A binder for this site on a galactosyltransferase-related protein from Bacillales had to deal with mixed chemistry. A helix and the nearby loops presented aromatic and other nonpolar side chains right beside charged ones. Covering a nonpolar surface is generally favorable, whereas taking water away from a charge has a cost, and here the two came together.

Target sequence: MFENVSIIIPFQNDYGPRLDAYLWVKKFFQTTMPNAELIVGTTNGGRFNKAKAVNLAAKEATRDILLIVDADTVFDPNIILESIKLLRDAAWVIPFTEVYDLPIEITERVLRNKPGWPLNVKLEECQKVNWMYDGFAGKVNLIPKRNFEKVGGFDERFVGWGGEDDAFAWSVNTLCGKYVNYDAKVFHFWHPPAFNPDSSGNDALVARYMFANGNKEEMLKIIRER

Starting minibinder, 86 residues: SREDEYMERVEKIYEEVENGLTPEEAEEKLEEVKELAKEIKEHKSDDLEKLKKLRKRFLFVALTFFMSLYQNGNLNAPELAKEVFR

Predicted complex (target, then binder):
């Protein structure tokens, strides 16, 4: 199972809670998806850049399907098996419809247990995310490598907070085909807030992608600028 | 909280956009979106997770509004969005 999957985890070590969650998540995937290739993407020095970290890891990926997952997110591995079936008729899959945040105390409890599924949590101990919108592609996505390459991966001009996932989704939807969802829950570990208030360049760039959505010629112009 | 008050304003804008806006309502809404963008951009918060969620939701709602303007014939909507997100 999962022999055709490369798991990509973008990560930069904070020497603290994010490292703890990352180590648990890495072991979780090694345990639950042992036949998948696992590649951790990171950037050398400076501020963490998720887009660059994903692109660097994707260059090393050797399997036909990329599972791109944040370093603090876990889920039932079975949702990936079902999502692979959906790739027969979809350009890519967002393998969830709901996100649940684990509070710090619940995160700490889970991290003390052996990595694996199921998690030792109850849904009432988690907080369902209420800011989700249609087409949200952060946290986890499953995409054929050829489609990732067709859009040139993530736009590395996104630096700091926000926009890269939306831009990626609109580029894939436009050039390859629209995602489908698999109706499932994903679980997000607590970490200290990280916020970069200087993100105004990202907002302008993501707006360009939004207006190019559905227009192949305009989308290709943005991608070729990279 | 202040973030909750902002979030309520953002969600009201979203509902109004989805229900449809007359041209006059769209002009008034554009000014409201501009002012809210400035307020949220300048807002300082002790609760960084709430602030992050607010900014993310506002970005989505504002872009939905600008896409609505564009789809309804305001071809200047991309430039207006750039000005708001500058």
């Amino acid at each position: 199972m999962f022999e055709n999957v490369s798991i990509i985890i973008p990560f930069q070590n904070d020497y603290g809670p994010r490292l703890d969650a990352y180590l648990w998540v890495k072991k979780f995937f090694q345990t639950t998806m042992p036949n998948a290739e696992l590649i951790v993407g990171t950037t050398n020095g400076g501020r963490f850049n998720k887009a660059k970290a994903v692109n660097l890891a994707a260059k090393e990926a050797t399997r036909d399907i990329l599972l791109i997952v944040d370093a603090d997110t876990v889920f039932d591995p079975n949702i990936i098996l079902e999502s692979i079936k959906l790739l027969r008729d979809a350009a890519w899959v967002i393998p969830f419809t709901e996100v649940y945040d684990l509070p710090i105390e619940i995160t700490e409890r889970v991290l003390r247990n052996k990595p694996g599924w199921p998690l030792n949590v109850k849904l009432e101990e988690c907080q369902k995310v209420n800011w989700m919108y249609d087409g949200f592609a952060g946290k986890v996505n499953l995409i054929p490598k050829r489609n990732f390459e067709k859009v040139g991966g993530f736009d590395e001009r996104f630096v700091g907070w926000g926009g890269e996932d939306d831009a990626f989704a609109w580029s894939v939807n436009t050039l390859c085909g629209k995602y489908v969802n698999y109706d499932a829950k994903v679980f997000h570990f607590w970490h200290p807030p990280a916020f970069n208030p200087d993100s105004s360049g990202n907002d302008a760039l993501v707006a360009r992608y939004m207006f190019a959505n559905g227009n192949k010629e305009e989308m290709l112009k943005i991608i070729r600028e990279r | 909280s202040r973030e909750d008050e902002y979030m309520e304003r953002v969600e009201k804008i979203y509902e109004e956009v989805e229900n449809g806006l007359t041209p006059e309502e769209a002009e008034e809404k554009l000014e409201e979106v501009k002012e809210l963008a400035k307020e949220i951009k300048e807002h300082k918060s002790d609760d960084l997770e709430k602030l992050k969620k607010l900014r993310k939701r506002f970005l989505f709602v504002a872009l939905t509004f600008f896409m609505s303007l564009y789809q309804n014939g305001n071809l200047n909507a991309p430039e207006l969005a750039k000005e708001v997100f500058r």

Every structure, gain, loss and tie described here was estimated by computation, and none was measured. Each design carried one swap and was ranked against the template, meaning the best design up to that point. Swaps were always in the binder, and all residues named with numbers above 100 belong to the target.

F60Y, in helix 3, was predicted to be harmless, with no real gain either. F60 had rested against the target's Y133, which the tyrosine only grazed. The added hydroxyl apparently offered nothing useful and the looser contact cost little, so the template kept F60.

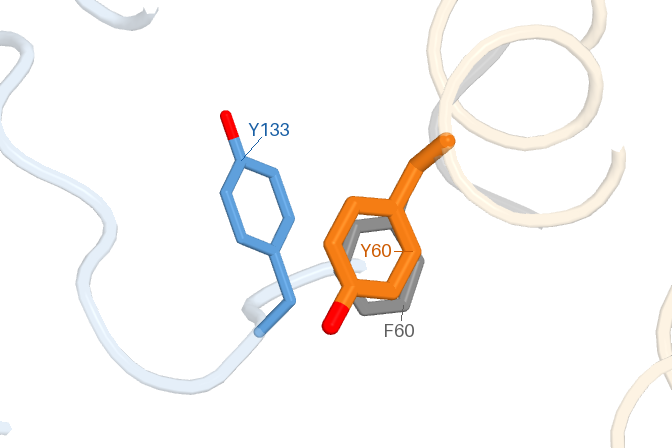
F60Y beside target Y133, with the old side chain in gray, the new one in orange and the target residue in blue. Each close-up shows one of several predicted models, with close polar atoms joined by dashes; the description keeps to bonds found in a majority of the models.

A77M, in helix 4, made the design less likely to bind, by the model. The alanine had sat against the target's F211, and with methionine there the binder could not be placed reliably. A space suited to a methyl group may have been too tight for a longer side chain, and A77 stayed.

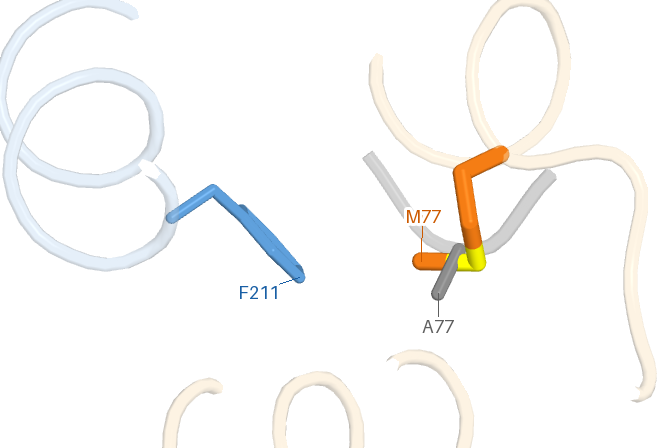
A77M near target F211, with the variant laid onto the template's pose.

The F85D design was predicted to bind more weakly and was set aside. F85, in helix 4, had lain against the target's D203, while the variant had no dependable binding geometry. Aspartate removed a broad nonpolar surface and would have brought one carboxylate near another, and either change could have hurt.

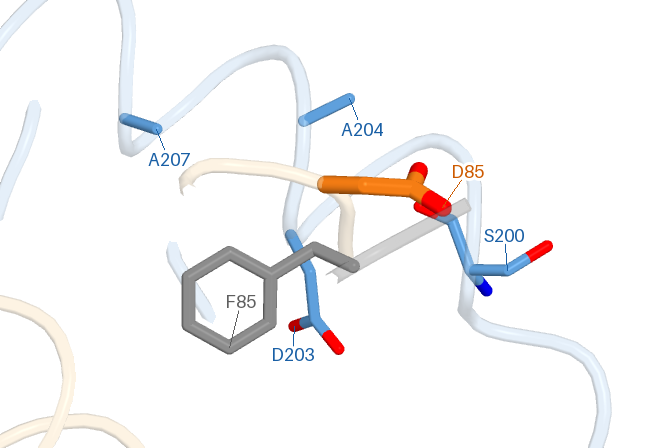
F85D superimposed on the template's pose, with target S200, D203, A204 and A207.

With A37R, the binder was predicted to bind more tightly, and this design became the template. A37, in helix 2, had made no consistent contact with the target, but the much longer arginine reached D203 and formed a salt bridge. Elsewhere, binder F85 picked up A204, and binder K53 lost its salt bridge with D101. Giving the acid on the target helix a positive partner seems to have outweighed that loss.

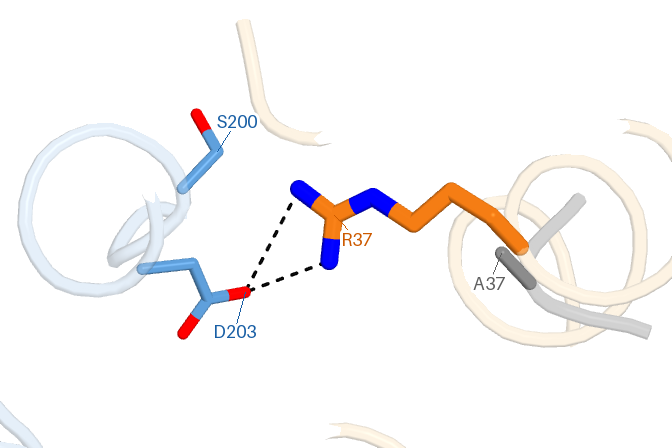
A37R with target S200 and D203.

M67T, in helix 3, was predicted to be harmful and was not kept. The methionine had spanned the target's M210 and F211, and without it the model was unsure where the binder sat. Threonine is short, polar and branched near the backbone, so it probably could not cover this nonpolar pair.

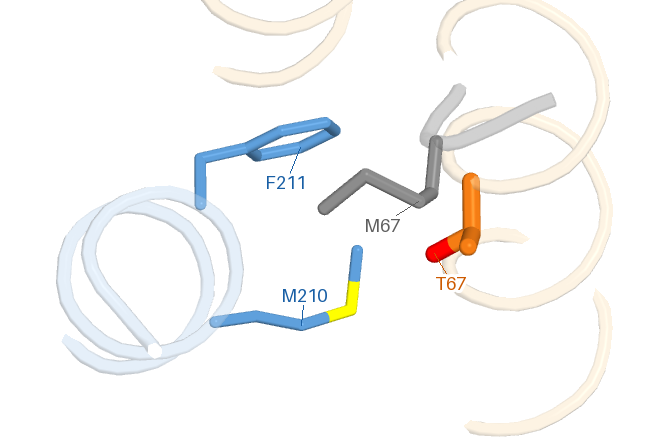
M67T with target M210 and F211.

By the model, F85N left the design far less likely to bind. The template's F85 had covered the target's D203 and A204, whereas the variant gave no trustworthy pose. Since neutral asparagine fared badly as aspartate had, charge repulsion could hardly be the whole explanation at this position. Loss of the large nonpolar ring was the likelier common cause, and F85 remained.

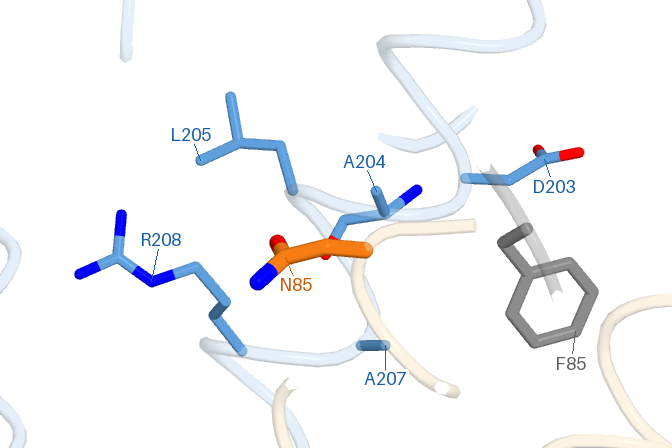
F85N overlaid on the template's pose, with target D203, A204, L205, A207 and R208.

The K82E design was predicted to bind far more tightly. K82, in helix 4, had had no lasting partner on the target, while the glutamate lay along R208 and made a salt bridge with it. Reversing the charge plausibly turned an unfavorable neighbor for that arginine into an attractive one. Binder F60 lost its contact with Y133, another hint that this contact mattered little. The template now carried A37R/K82E.

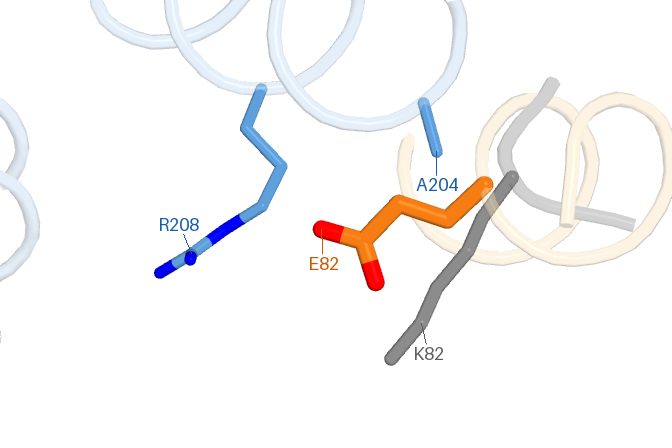
K82E with target A204 and R208.

L59Y, in helix 3, was predicted to be very harmful. Leucine had touched the target's D203, and tyrosine touched V206 as well, while binder F60 regained Y133. These added contacts did not explain the result, although a bulky ring may have been hard to accommodate so close to the target helix. The template kept L59.

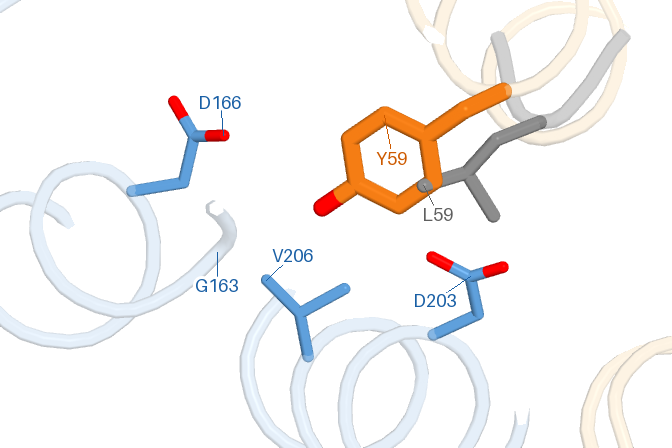
L59Y among target G163, D166, D203 and V206.

One helical turn along, L63Y gave much weaker predicted binding and was dropped. L63 had fitted against the target's A207 and M210, and tyrosine held on to M210 alone. New contacts from binder K53 to W131 and from binder A81 to F211 did not compensate. A flat ring with a polar tip probably matched this nonpolar spot less well than leucine did.

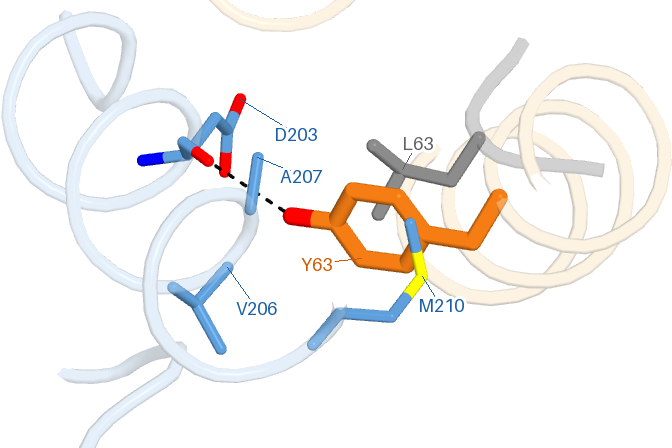
L63Y with target D203, V206, A207 and M210.

E82W made binding far less likely, by the model. The glutamate's packing and salt bridge with the target's R208 both disappeared, and tryptophan merely brushed A204, though binder L48 gained contact with P193. This suggested that glutamate's value lay in pairing with the arginine, which bulk could not replace. E82 was retained.

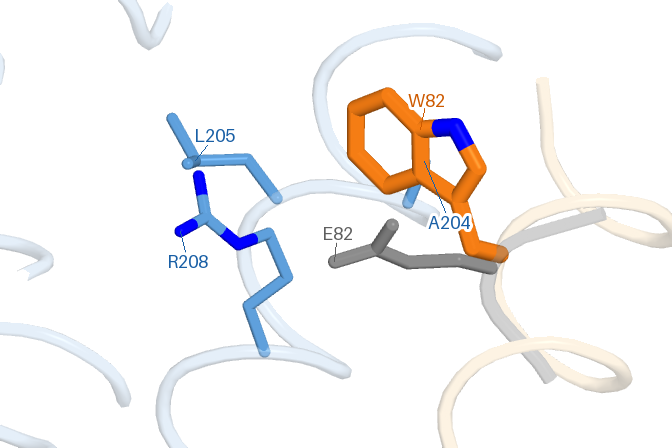
E82W with target A204, L205 and R208.

The L48A design was predicted to bind more weakly, so L48 stayed. Neither leucine nor alanine at this helix 3 position held a steady target contact in this comparison, which left the loss unexplained. Leucine may have supported the binder's own fold or made passing contact with the target loop around P193, which it had touched in some earlier designs.

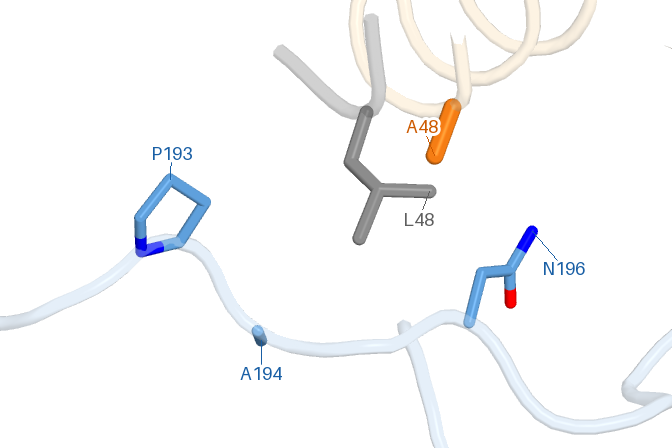
L48A near target P193, A194 and N196.

F66Y, also in helix 3, was predicted to be harmful and was not carried forward. Both rings lay against the target's F211, but the variant lost the salt bridge between binder E82 and R208. The extra hydroxyl may have shifted the binder enough to disturb a charge pair made by another helix.

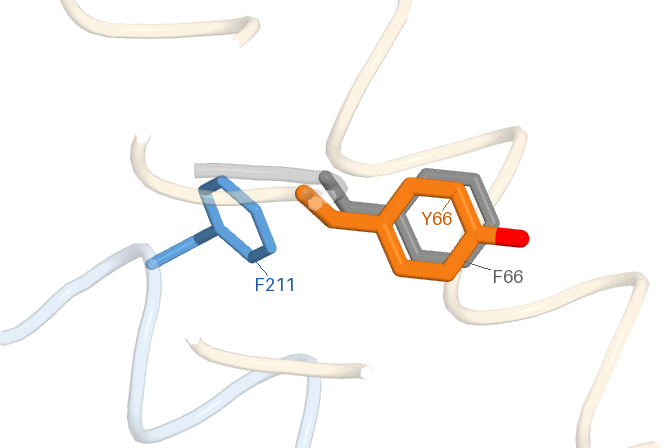
F66Y beside target F211.

With M67H, the model made the design much less likely to bind. Histidine kept the methionine's contact with the target's M210 but lost F211. Binder L48 and L59 gained P193 and V206, respectively, without making up the difference. A rigid, polar ring was probably a poor substitute for a flexible nonpolar chain, and the template was unchanged.

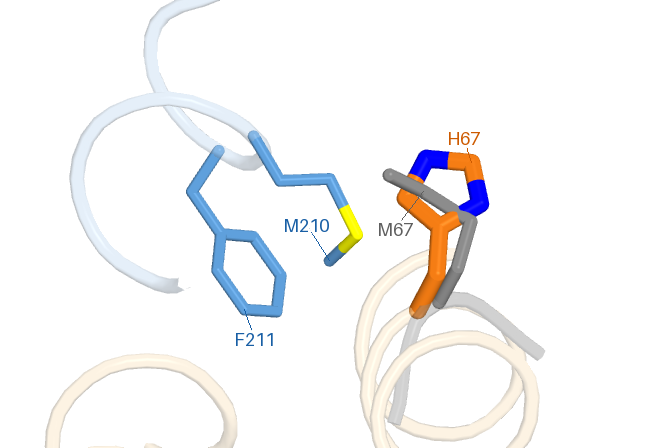
M67H beside target M210 and F211.

M67V was predicted to weaken binding greatly, and M67 again stayed. Like histidine, valine reached the target's M210 and missed F211. Valine is nonpolar, so hydrophobicity alone did not seem to be enough. Together with the threonine and histidine designs, this suggested that the position needed methionine's length and flexibility as well.

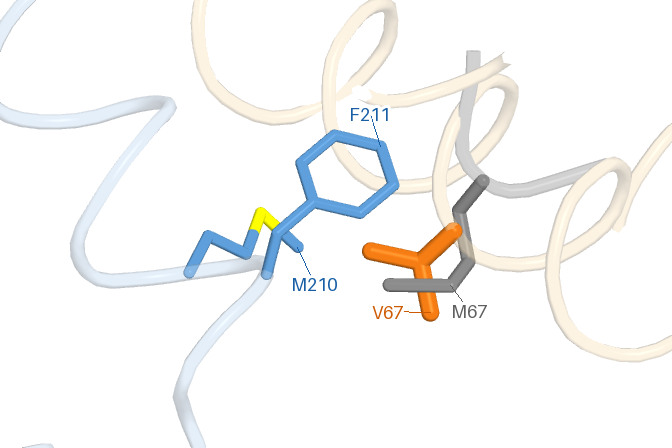
M67V facing target M210 and F211.

The P78W design, altered in helix 4, was predicted to bind far more weakly and was discarded. Proline had touched the target's F211, and tryptophan spread over A207, R208 and F211. Binder L48, K53 and K56 also gained contacts with P193, W131 and Y133, respectively. However, binder E49 lost P193, and E82 lost both its packing and its salt bridge with R208. The indole probably crowded the glutamate away from its partner, a poor trade for the extra surface.

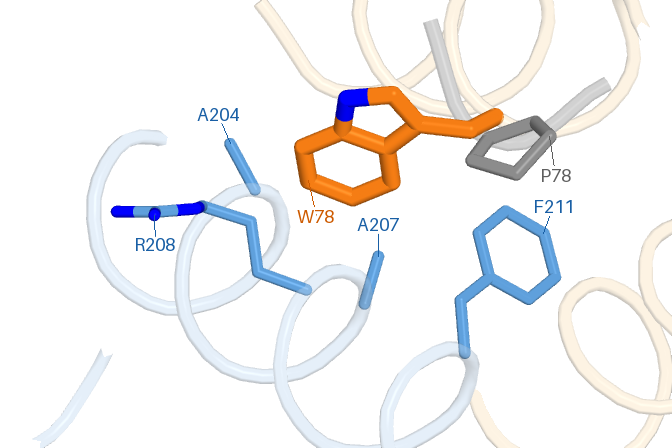
P78W with target A204, A207, R208 and F211.

L63F was predicted to be strongly harmful. Phenylalanine kept the leucine's contacts with the target's A207 and M210 and added V206. Binder L48 replaced E49 against P193, and binder K53 gained W131. The contacts gave no clear reason for so large a drop, but with both aromatic swaps faring badly, the site probably favored leucine's size and shape. L63 remained in the template.

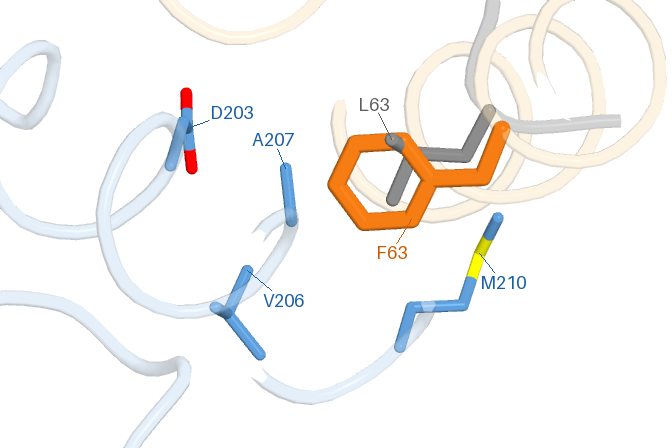
L63F among target D203, V206, A207 and M210.

K52E, in helix 3, was predicted to be helpful and joined the template. The lysine had leaned on the target's W161, whereas the glutamate only skimmed P193 and A194. The gains appeared elsewhere: binder R37 and K41 formed hydrogen bonds to S200, and binder R55 formed one to the backbone of N196. The swap may therefore have acted indirectly, letting the binder settle against the target loop and the start of the helix.

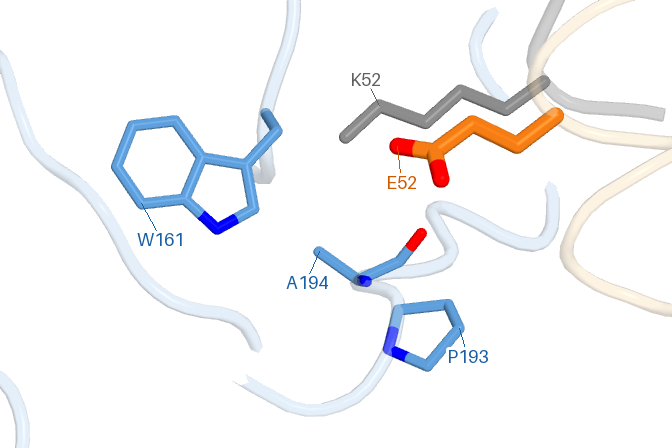
K52E with target W161, P193 and A194.

L59E left the design far less likely to bind, by the model, and was not adopted. Where leucine had rested against the target's D203, glutamate put a negative charge close to that acid, and binder F85 lost contact with A207. Repulsion was a likely cause. Read alongside L59Y, the result pointed to a need for a medium-sized nonpolar side chain here.

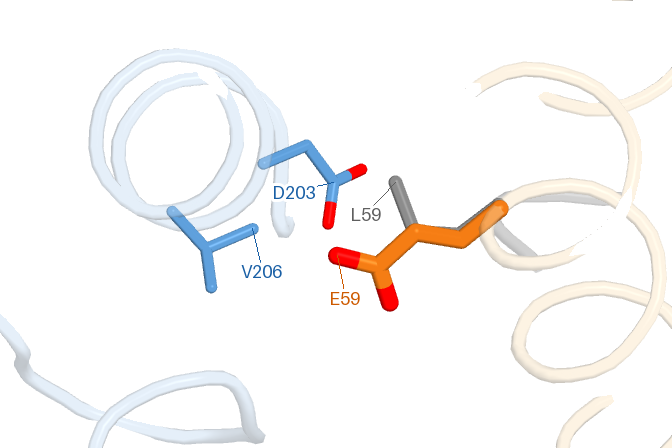
L59E beside target D203 and V206.

The best design in the series was A37R/K52E/K82E. It was predicted to bind far more tightly than the start, and its interface was modelled with confidence.

Final sequence: SREDEYMERVEKIYEEVENGLTPEEAEEKLEEVKELRKEIKEHKSDDLEKLEKLRKRFLFVALTFFMSLYQNGNLNAPELAEEVFR

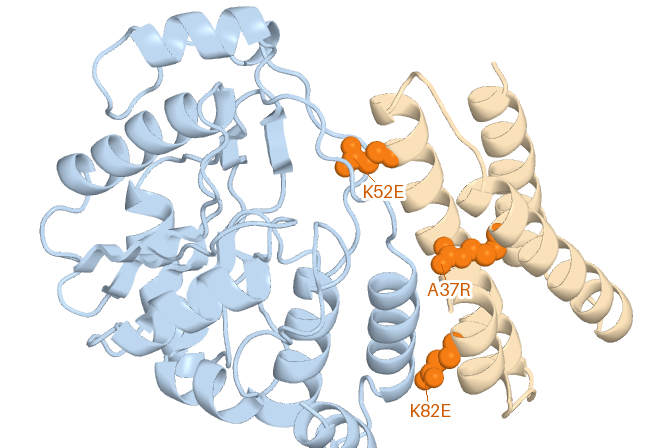
The whole final complex, with the target in pale blue, the binder in pale orange and the A37R/K52E/K82E side chains as orange spheres.

Overall, the predictions favored a closely fitted nonpolar patch against the target helix, with opposite charges for that helix's charged residues. In the patch, binder L63 met A207 and M210, and the long, flexible M67 spanned M210 and F211. Binder F66, Y70, A77 and P78 gathered around F211, with compact side chains preferred at 77 and 78. Binder L59 lay against D203, and the large nonpolar ring of F85 covered D203, A204 and A207.

Around this patch, the model favored a long positive side chain at binder position 37 for the target's D203 and, most strongly, a glutamate at 82 for R208. Toward the target loop, binder L48 and L51 rested on F195, and glutamate was preferred to lysine at 52, alongside hydrogen bonds from R37, K41 and R55. The predictions argued against aromatic rings at 59, 63, 78 and 82, an added hydroxyl at 66, short or polar side chains at 67 and 85, an acid at 59, and trimming L48 to alanine. Larger side chains that simply touched more of the target were no substitute for matching its shape and charge.